# Nanobody replacements against the HicA toxin

The target is the HicA toxin (mRNAse) from Asinivirinae.

Target sequence: MRQYTQRGFIRIVKNNGFQYNRHNGDHAIYVNDKGRHISIPRNLECVIARRLIKENNLVTDIKKKKK

Starting nanobody, numbered sequentially along the chain: EVQLVESGGGLVQPGGSLRLSCAASGRTSSLFVMAWFRQAPGQEREFVAGIFVANGLLLYADSVRGRFTNSRDNSKNTLYLQMNSLRAEDTAVYYCAATSSVTTGDAGDPSYYAYWGQGTLVTVSS

Computed backbone of the complex, before any changes:
Amino acid sequence: MRQYTQRGFIRIVKNNGFQYNRHNGDHAIYVNDKGRHISIPRNLECVIARRLIKENNLVTDIKKKKK
Amino acid sequence: EVQLVESGGGLVQPGGSLRLSCAASGRTSSLFVMAWFRQAPGQEREFVAGIFVANGLLLYADSVRGRFTNSRDNSKNTLYLQMNSLRAEDTAVYYCAATSSVTTGDAGDPSYYAYWGQGTLVTVSS
């Protein structure tokens, strides 16, 4: 159940153009300039990580994270 | 709870400018996002501009980008919308909205907002 750590997932969302906003309890909140916001739990289960990737169209194979 | 009060609406000629204010009061310390929406007669509410409060990231709808400037005075819990180069299609009731909810979502979705003002009318007419 630890294919994605919170820290590893934070790196993925940052490579997808999200930036840190704040913590809310055990959740790290990331936001982008298109108005999307993602709440990332500290204990990030793989099912939740895959759902967040799908819902937010995150690119997880990040070799070229900038334009 | 949070109360939002808009002001600054009025009648202006095309090409003119107006500055809207939204004063927030109550439990404002946990606000996550504040936004301006607008609604013309017979239309749904449309996202105009917003700000993620904690990090100051600004958001604009494509229809207003370059013409409208969003800003927030943290000391007064007041959100401002400077509207320049106004057009007839900008005529609408402008609403201030806010939420403390940080669940995954989209700041452009009006269903995400728990708090709404009563609106201020902007009329752009010759």

All structures and binding effects here are computed, and only experiments could confirm them.

## 1. p.Phe32Ala

The first candidate makes the replacement p.Phe32Ala in CDR1. In the starting design, the ring rests against the target's Asn21, Arg22, Ile29, Val31 and His37. The change is predicted to be severely damaging, so the starting design remains the current lead. The variant cannot be placed reliably on the target, probably because a methyl group leaves most of this broad strand surface uncovered.

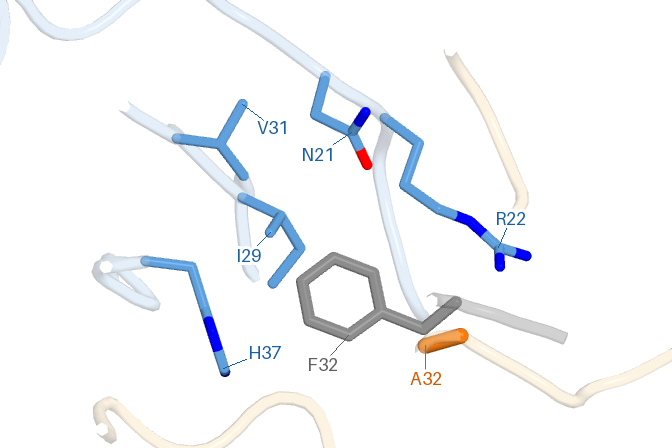
The replacement p.Phe32Ala is shown by target Asn21, Arg22, Ile29, Val31 and His37, with the old side chain gray, the new one orange and target residues blue. Only one of the repeated predictions is pictured each time, with dashes for its possible hydrogen bonds; the text counts only contacts that most of the models share.

## 2. p.Phe32Ile

Here p.Phe32Ile puts a branched aliphatic side chain in place of the same ring, over the target's Ile29, Val31 and their neighbors. It falls far behind the current lead in the prediction and is dropped. Again no dependable binding mode emerges. With the alanine result, this suggests that hydrophobicity is insufficient and the site needs the reach and flat face of phenylalanine.

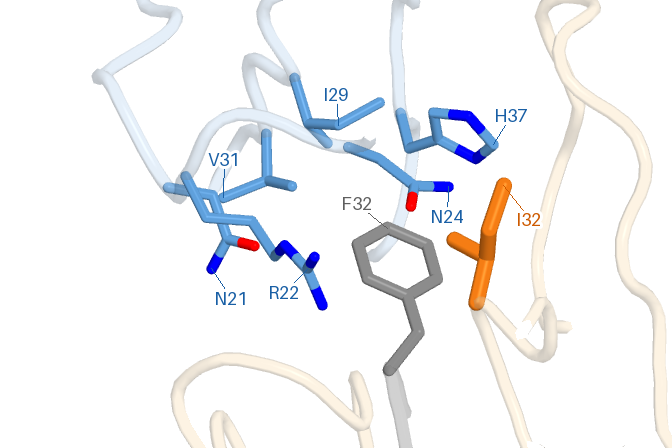
The replacement p.Phe32Ile appears with target Asn21, Arg22, Asn24, Ile29, Val31 and His37.

## 3. p.Leu31Lys and p.Leu57Ile

This candidate combines p.Leu31Lys in CDR1 with p.Leu57Ile in CDR2. Leu31 only grazes the target's Arg22, whereas Leu57 lies against target Gln19, Val31, Asn32 and Asp33. The pair underperforms in silico and is not kept. Its placement is uncertain. Lysine might be repelled by Arg22, or isoleucine's branch near the backbone might spoil the fit, but the two effects cannot be separated.

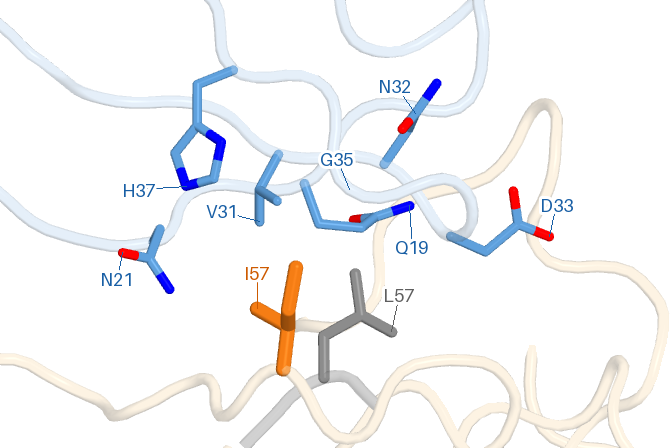
The replacement p.Leu57Ile is drawn among target Gln19, Asn21, Val31, Asn32, Asp33, Gly35 and His37.

## 4. p.Asn55Tyr

In CDR2, p.Asn55Tyr replaces an amide that hydrogen bonds to the target's Tyr20 backbone and to Asn21, against which it also rests. This is predicted to destabilize the complex greatly, and the current lead stands. The modelling finds no convincing pose. Tyrosine's hydroxyl sits much farther from the backbone than the amide does, so it probably cannot make the same short-range bonds.

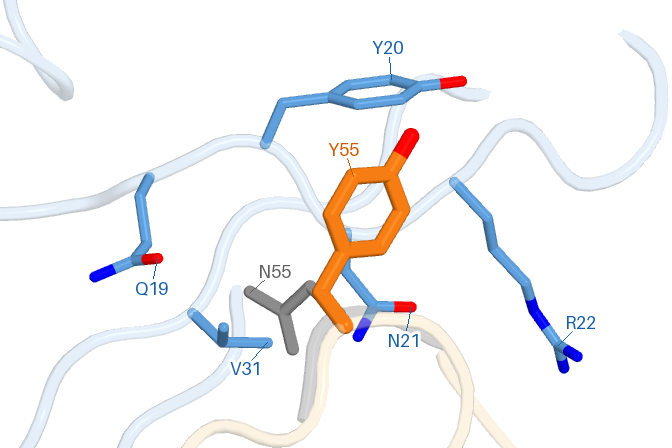
The p.Asn55Tyr variant is laid onto the earlier design's pose beside target Gln19, Tyr20, Asn21, Arg22 and Val31.

## 5. p.Leu59Ser

With p.Leu59Ser, CDR2 gives up a leucine that touches the target's Asp33 and Gly35. The replacement is predicted to be tolerated, with no clear gain, and is not carried forward. Serine contacts target Asp33 and Lys34, while the binder's Asp106 picks up contact with target Arg36. This polar loop apparently does not require a hydrophobic partner.

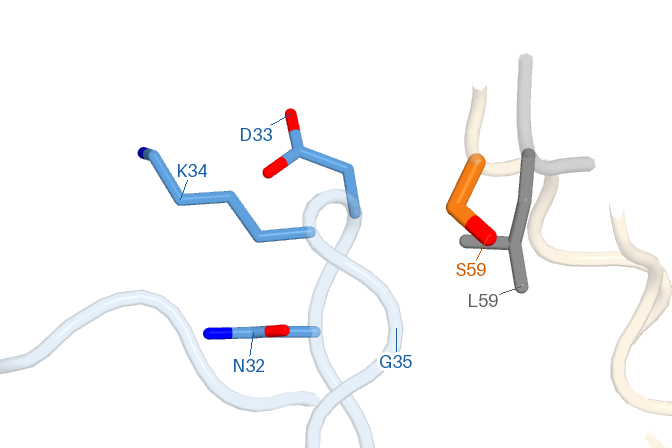
The replacement p.Leu59Ser is shown beside target Asn32, Asp33, Lys34 and Gly35.

## 6. p.Ser100Glu and p.Gly108Leu

Two CDR3 replacements come together, p.Ser100Glu and p.Gly108Leu. Ser100 has only a marginal contact with the target's Arg22, and Gly108 has no persistent contact. The candidate outperforms the starting design in silico and becomes the current lead.

Glu100 still only brushes Arg22, and Leu108 just reaches target Lys34. Meanwhile the binder's Phe52 loses contact with target His37, and its Thr104 loses both contact with target Ile38 and a hydrogen bond to the Ser39 backbone. These contacts do not explain the gain. Glutamate may complement a basic target, or leucine may restrain the loop, but neither can be credited alone.

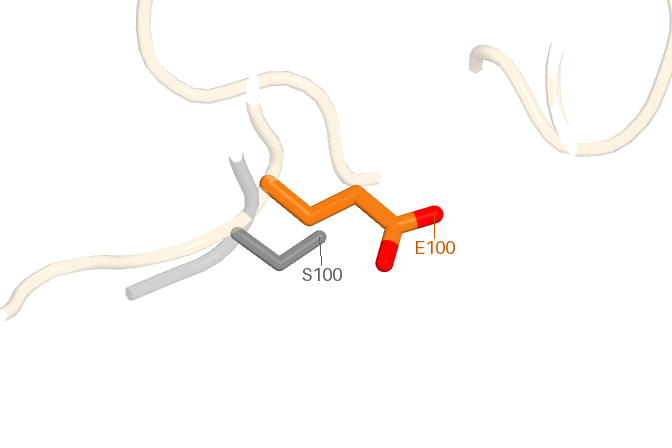
The replacement p.Ser100Glu is shown with no target residue close enough to be drawn.

## 7. p.Asp106Asn

The replacement p.Asp106Asn removes a negative charge from CDR3 with little change in shape. In the current lead, Asp106 only skims the target's Lys34, Gly35 and Arg36. The change is predicted to be advantageous, and the new current lead carries it alongside Glu100 and Leu108.

The backbone of Asn106 hydrogen bonds to target His37. The binder's Phe52 also regains His37, and Thr104 recovers its contact with target Ile38 and its bond to the Ser39 backbone. Aspartate might look the better partner for nearby basic residues, but it forms no evident salt bridge, and a neutral side chain may let the loop settle more closely on the strand.

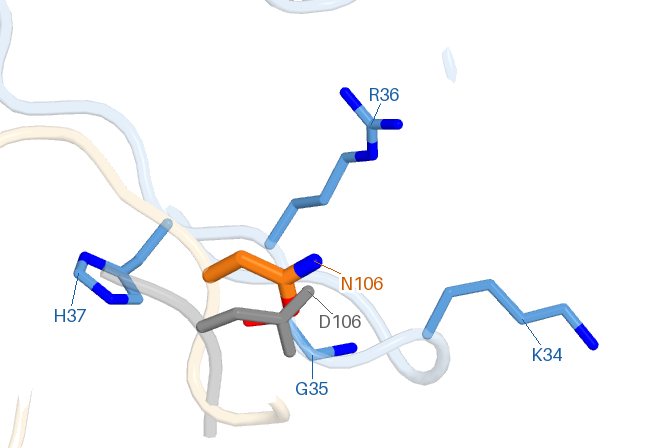
The replacement p.Asp106Asn appears with target Lys34, Gly35, Arg36 and His37.

## 8. p.Ala54Gly

In p.Ala54Gly, CDR2 loses a methyl group that sits against the target's Asn21 and Arg22. The prediction puts it about level with the current lead, which keeps alanine. Glycine makes only glancing contact with those residues, while the backbone of the binder's Leu31 gains a hydrogen bond to Arg22. Either the methyl contributes little or the new bond compensates.

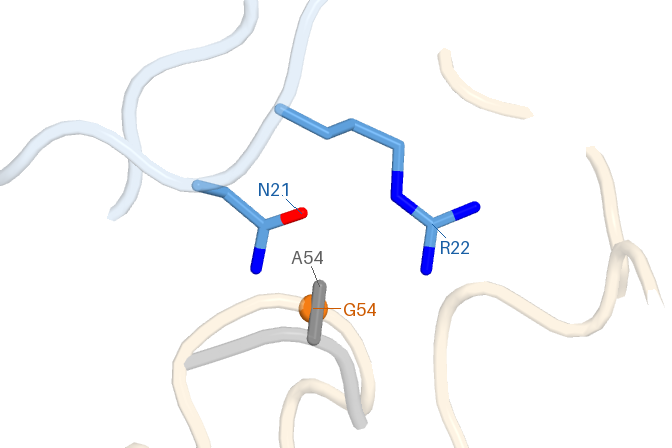
The replacement p.Ala54Gly is drawn next to target Asn21 and Arg22.

## 9. p.Asn106Trp

Next, p.Asn106Trp introduces a large aromatic side chain at the CDR3 position whose backbone bonds to the target's His37. It performs much like the current lead in silico, and asparagine is retained. Tryptophan preserves that bond, lies against target Gly35 and Arg36, and hydrogen bonds to the Lys34 backbone. There is evidently room for bulk in the model, though the added contacts bring no clear benefit.

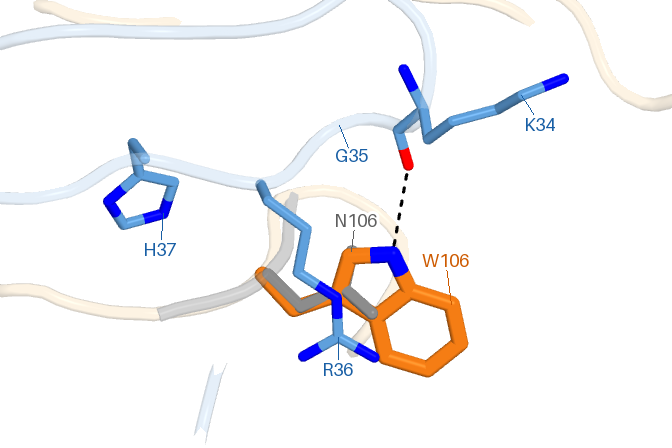
The replacement p.Asn106Trp is shown with target Lys34, Gly35, Arg36 and His37.

## 10. p.Leu57Phe

The replacement p.Leu57Phe enlarges the CDR2 side chain that meets the target's Gln19, Val31, Asn32 and Asp33. A large destabilization of the complex is predicted, and the candidate is set aside. Phenylalanine touches the same residues, but the binder's Ala54 loses contact with target Asn21. That is a small change for so large a penalty; perhaps the rigid ring pushes CDR2 out of its best fit.

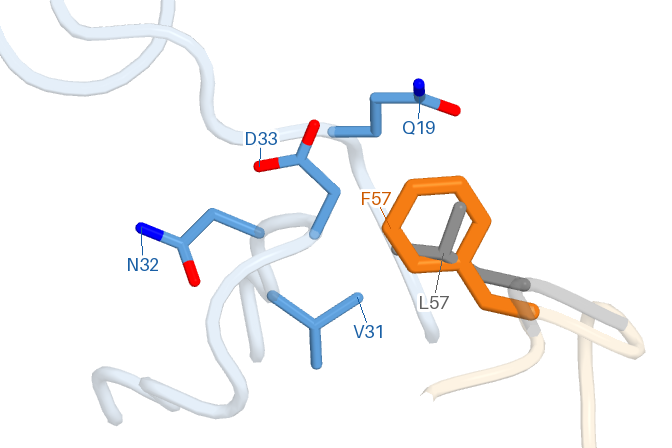
The replacement p.Leu57Phe appears among target Gln19, Val31, Asn32 and Asp33.

## 11. p.Leu59Ile and p.Leu108Ile

This candidate swaps two leucines for their isomer, p.Leu59Ile in CDR2 and p.Leu108Ile in CDR3. Leu59 contacts the target's Asp33 and Gly35, and Leu108 grazes Lys34. Together they are predicted to be tolerated without improving on the current lead, so both leucines stay. Ile59 shifts to Lys34 and Gly35, and Ile108 remains at the fringe of Lys34. Neither site seems very sensitive to branching, although opposing effects could cancel.

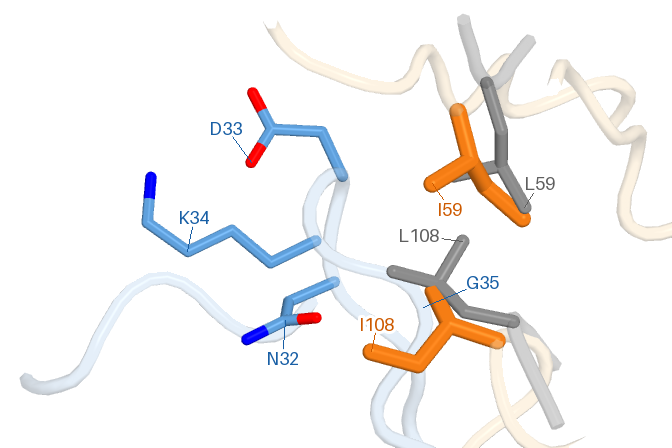
The replacements p.Leu59Ile and p.Leu108Ile are shown with target Asn32, Asp33, Lys34 and Gly35.

## 12. p.Asn55Leu

With p.Asn55Leu, a nonpolar side chain of similar size replaces the CDR2 amide bonded to the target's Tyr20 backbone and Asn21. It underperforms heavily in silico, leaving the current lead unchanged.

Leucine cannot make those bonds and rests against target Gln19 instead. The binder's Ala54 loses target Asn21 and Arg22, and its Leu57 loses Gln19. Since both tyrosine and leucine fare badly, the amide's hydrogen bonds probably position this whole stretch of CDR2.

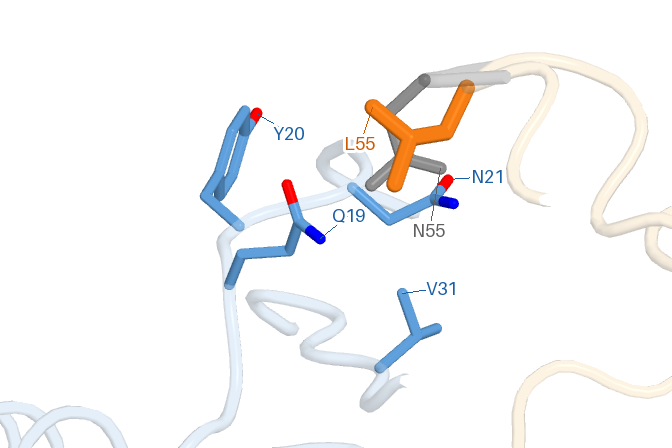
The replacement p.Asn55Leu is drawn beside target Gln19, Tyr20, Asn21 and Val31.

## 13. p.Phe52Leu

In CDR2, p.Phe52Leu removes a ring that covers the target's Val31, Gly35 and His37. The candidate comes out far behind in the prediction and is discarded. No trustworthy pose is obtained. Because glycine has no side chain, Gly35 offers a flat patch of backbone, and a ring probably covers this and the neighboring histidine better than leucine can.

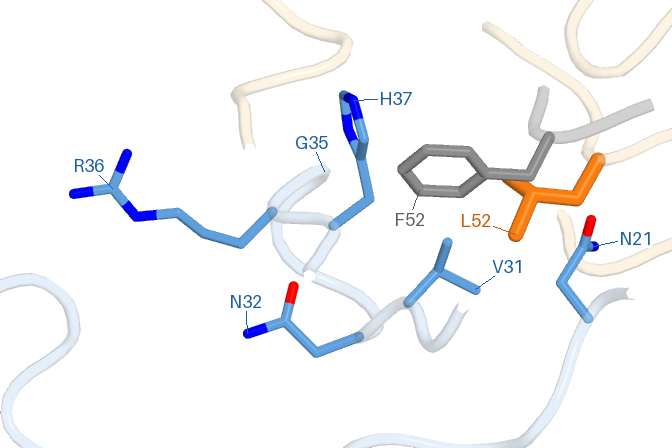
The replacement p.Phe52Leu appears with target Asn21, Val31, Asn32, Gly35, Arg36 and His37.

## 14. p.Leu59Asp

The replacement p.Leu59Asp puts a carboxylate where the CDR2 leucine touches the target's Asp33 and Gly35. It is predicted to be highly damaging, and the current lead is kept. The binding mode is left unresolved. Serine was tolerated here, so losing leucine's bulk is an unlikely cause. Repulsion from Asp33 fits better, despite the neighboring Lys34.

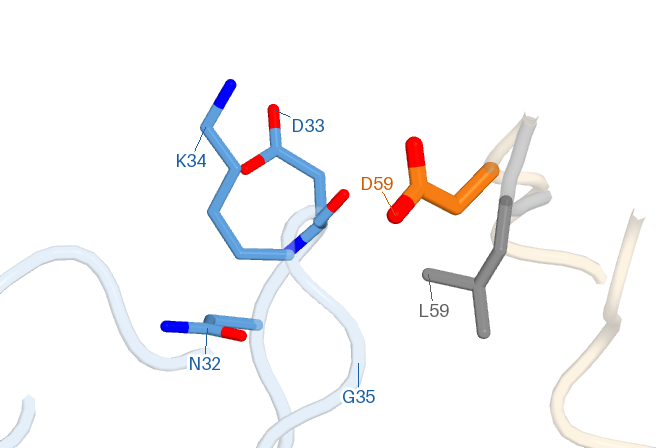
The p.Leu59Asp variant is laid onto the earlier design's pose near target Asn32, Asp33, Lys34 and Gly35.

## 15. p.Leu57Ser

Here p.Leu57Ser makes the CDR2 residue facing the target's Gln19, Val31, Asn32 and Asp33 small and polar. The prediction places it far behind the current lead, and it goes no further. The variant has no well-defined position on the target. Serine probably leaves Val31 poorly covered, and as phenylalanine also fares badly, the site seems to need leucine's particular size and shape.

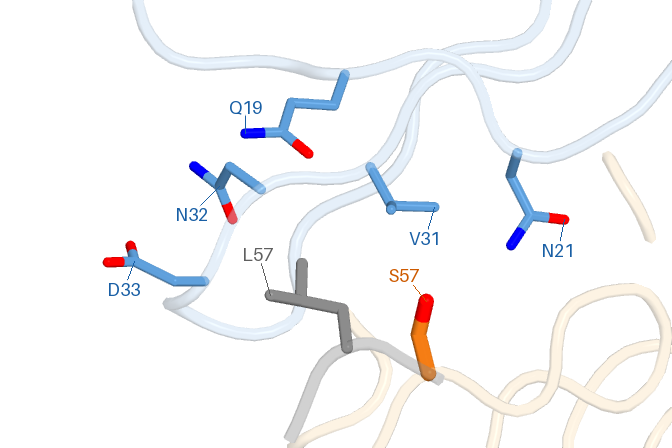
The replacement p.Leu57Ser is shown among target Gln19, Asn21, Val31, Asn32 and Asp33.

## 16. p.Val102Leu and p.Tyr112Ser

This candidate pairs p.Val102Leu with p.Tyr112Ser in CDR3. Val102 sits against the target's Asn24 and Ile29, and Tyr112 against His37. The combination is predicted to destabilize the complex severely, and neither replacement is adopted. No reliable arrangement is found. Leucine may crowd its site, or serine may leave His37 uncovered and CDR3 less supported; either or both could be responsible.

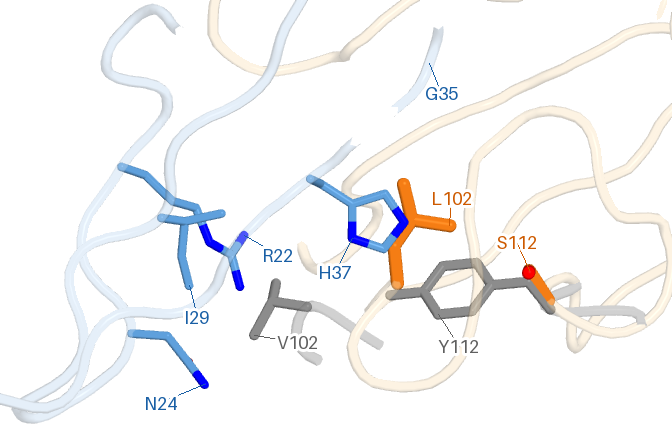
The variant with p.Val102Leu and p.Tyr112Ser is laid onto the earlier design's pose by target Arg22, Asn24, Ile29, Gly35 and His37.

## 17. p.Leu59Phe

With p.Leu59Phe, an aromatic ring replaces the CDR2 leucine beside the target's Asp33 and Gly35. This comes out ahead in the prediction and becomes the current lead, joining Glu100, Asn106 and Leu108.

Phenylalanine spans target Asp33, Lys34 and Gly35 together, whereas leucine, serine and isoleucine each cover only part of that turn. The broader, uncharged contact plausibly accounts for the gain, even though the binder's Asn106 loses its backbone hydrogen bond to target His37.

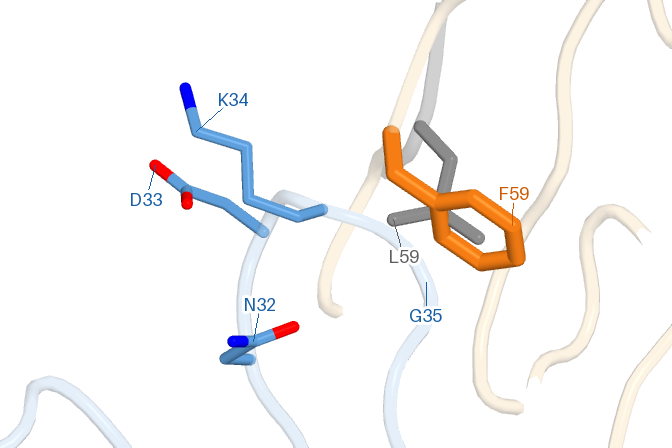
The replacement p.Leu59Phe is drawn against target Asn32, Asp33, Lys34 and Gly35.

## 18. p.Gly105Tyr

In CDR3, p.Gly105Tyr adds a bulky side chain to a glycine that makes a backbone-to-backbone hydrogen bond with the target's His37. The candidate underperforms in silico, so glycine stays.

The backbone of Tyr105 bonds to target Arg36 instead. The binder's Phe32, Phe52 and Thr104 also lose contact with target Asn21, His37 and Ile38, respectively. Glycine probably allows a close approach between the backbones that tyrosine disturbs.

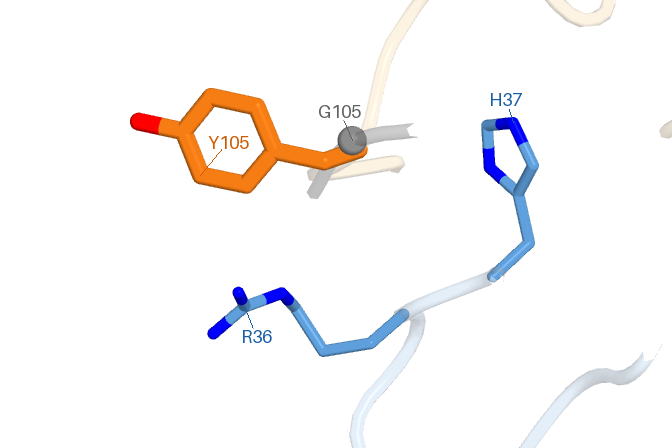
The replacement p.Gly105Tyr appears with target Arg36 and His37.

## The final design

The best design is candidate 17, which carries p.Leu59Phe, p.Ser100Glu, p.Asp106Asn and p.Gly108Leu. It far outperforms the starting nanobody in silico, although confidence in its modelled interface is only moderate.

Final sequence: EVQLVESGGGLVQPGGSLRLSCAASGRTSSLFVMAWFRQAPGQEREFVAGIFVANGLLFYADSVRGRFTNSRDNSKNTLYLQMNSLRAEDTAVYYCAATESVTTGNALDPSYYAYWGQGTLVTVSS

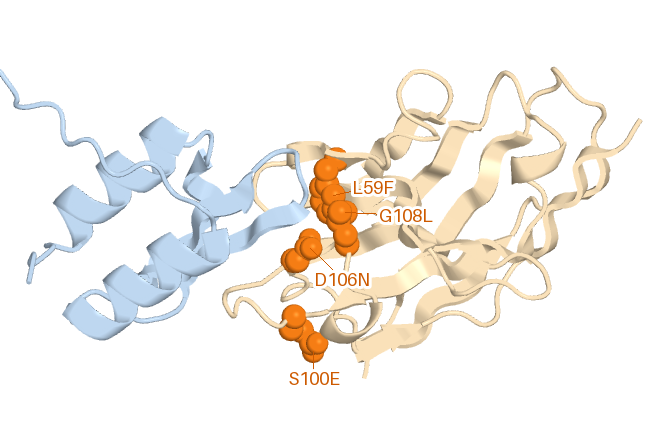
The whole final complex is shown with the target pale blue, the binder pale orange and the side chains that differ from the start as orange spheres.

## What the predictions favor against HicA

The predictions favor aromatic rings at binder positions 32 and 52, covering the target's strand surface around Ile29, Val31, Gly35 and His37. In CDR2 they favor asparagine at 55, to bond with target Tyr20 and Asn21, and leucine at 57, to fit against Val31. Position 59 accepts several uncharged residues and does best with phenylalanine across the target's Asp33 to Gly35 turn.

In CDR3, the modelled interface uses the backbones of Thr103, Gly105 and Ala107 to bond with target His37 and Gly35, while Thr104 reaches target Ile38, Ser39 and Leu52. Glycine is preferred to tyrosine at 105, and a neutral residue to aspartate at 106. The binder's Glu100 and Leu108 are supported only as a pair, as are its Val102 and Tyr112. Framework Arg65 lies near the like-charged target Lys34, a possible liability that remains untested.

The changes to avoid, by these predictions, are removing the ring at binder position 32 or 52, giving up the amide at 55, enlarging or shrinking Leu57, adding bulk at 105, and placing a negative charge at 59 beside the target's Asp33.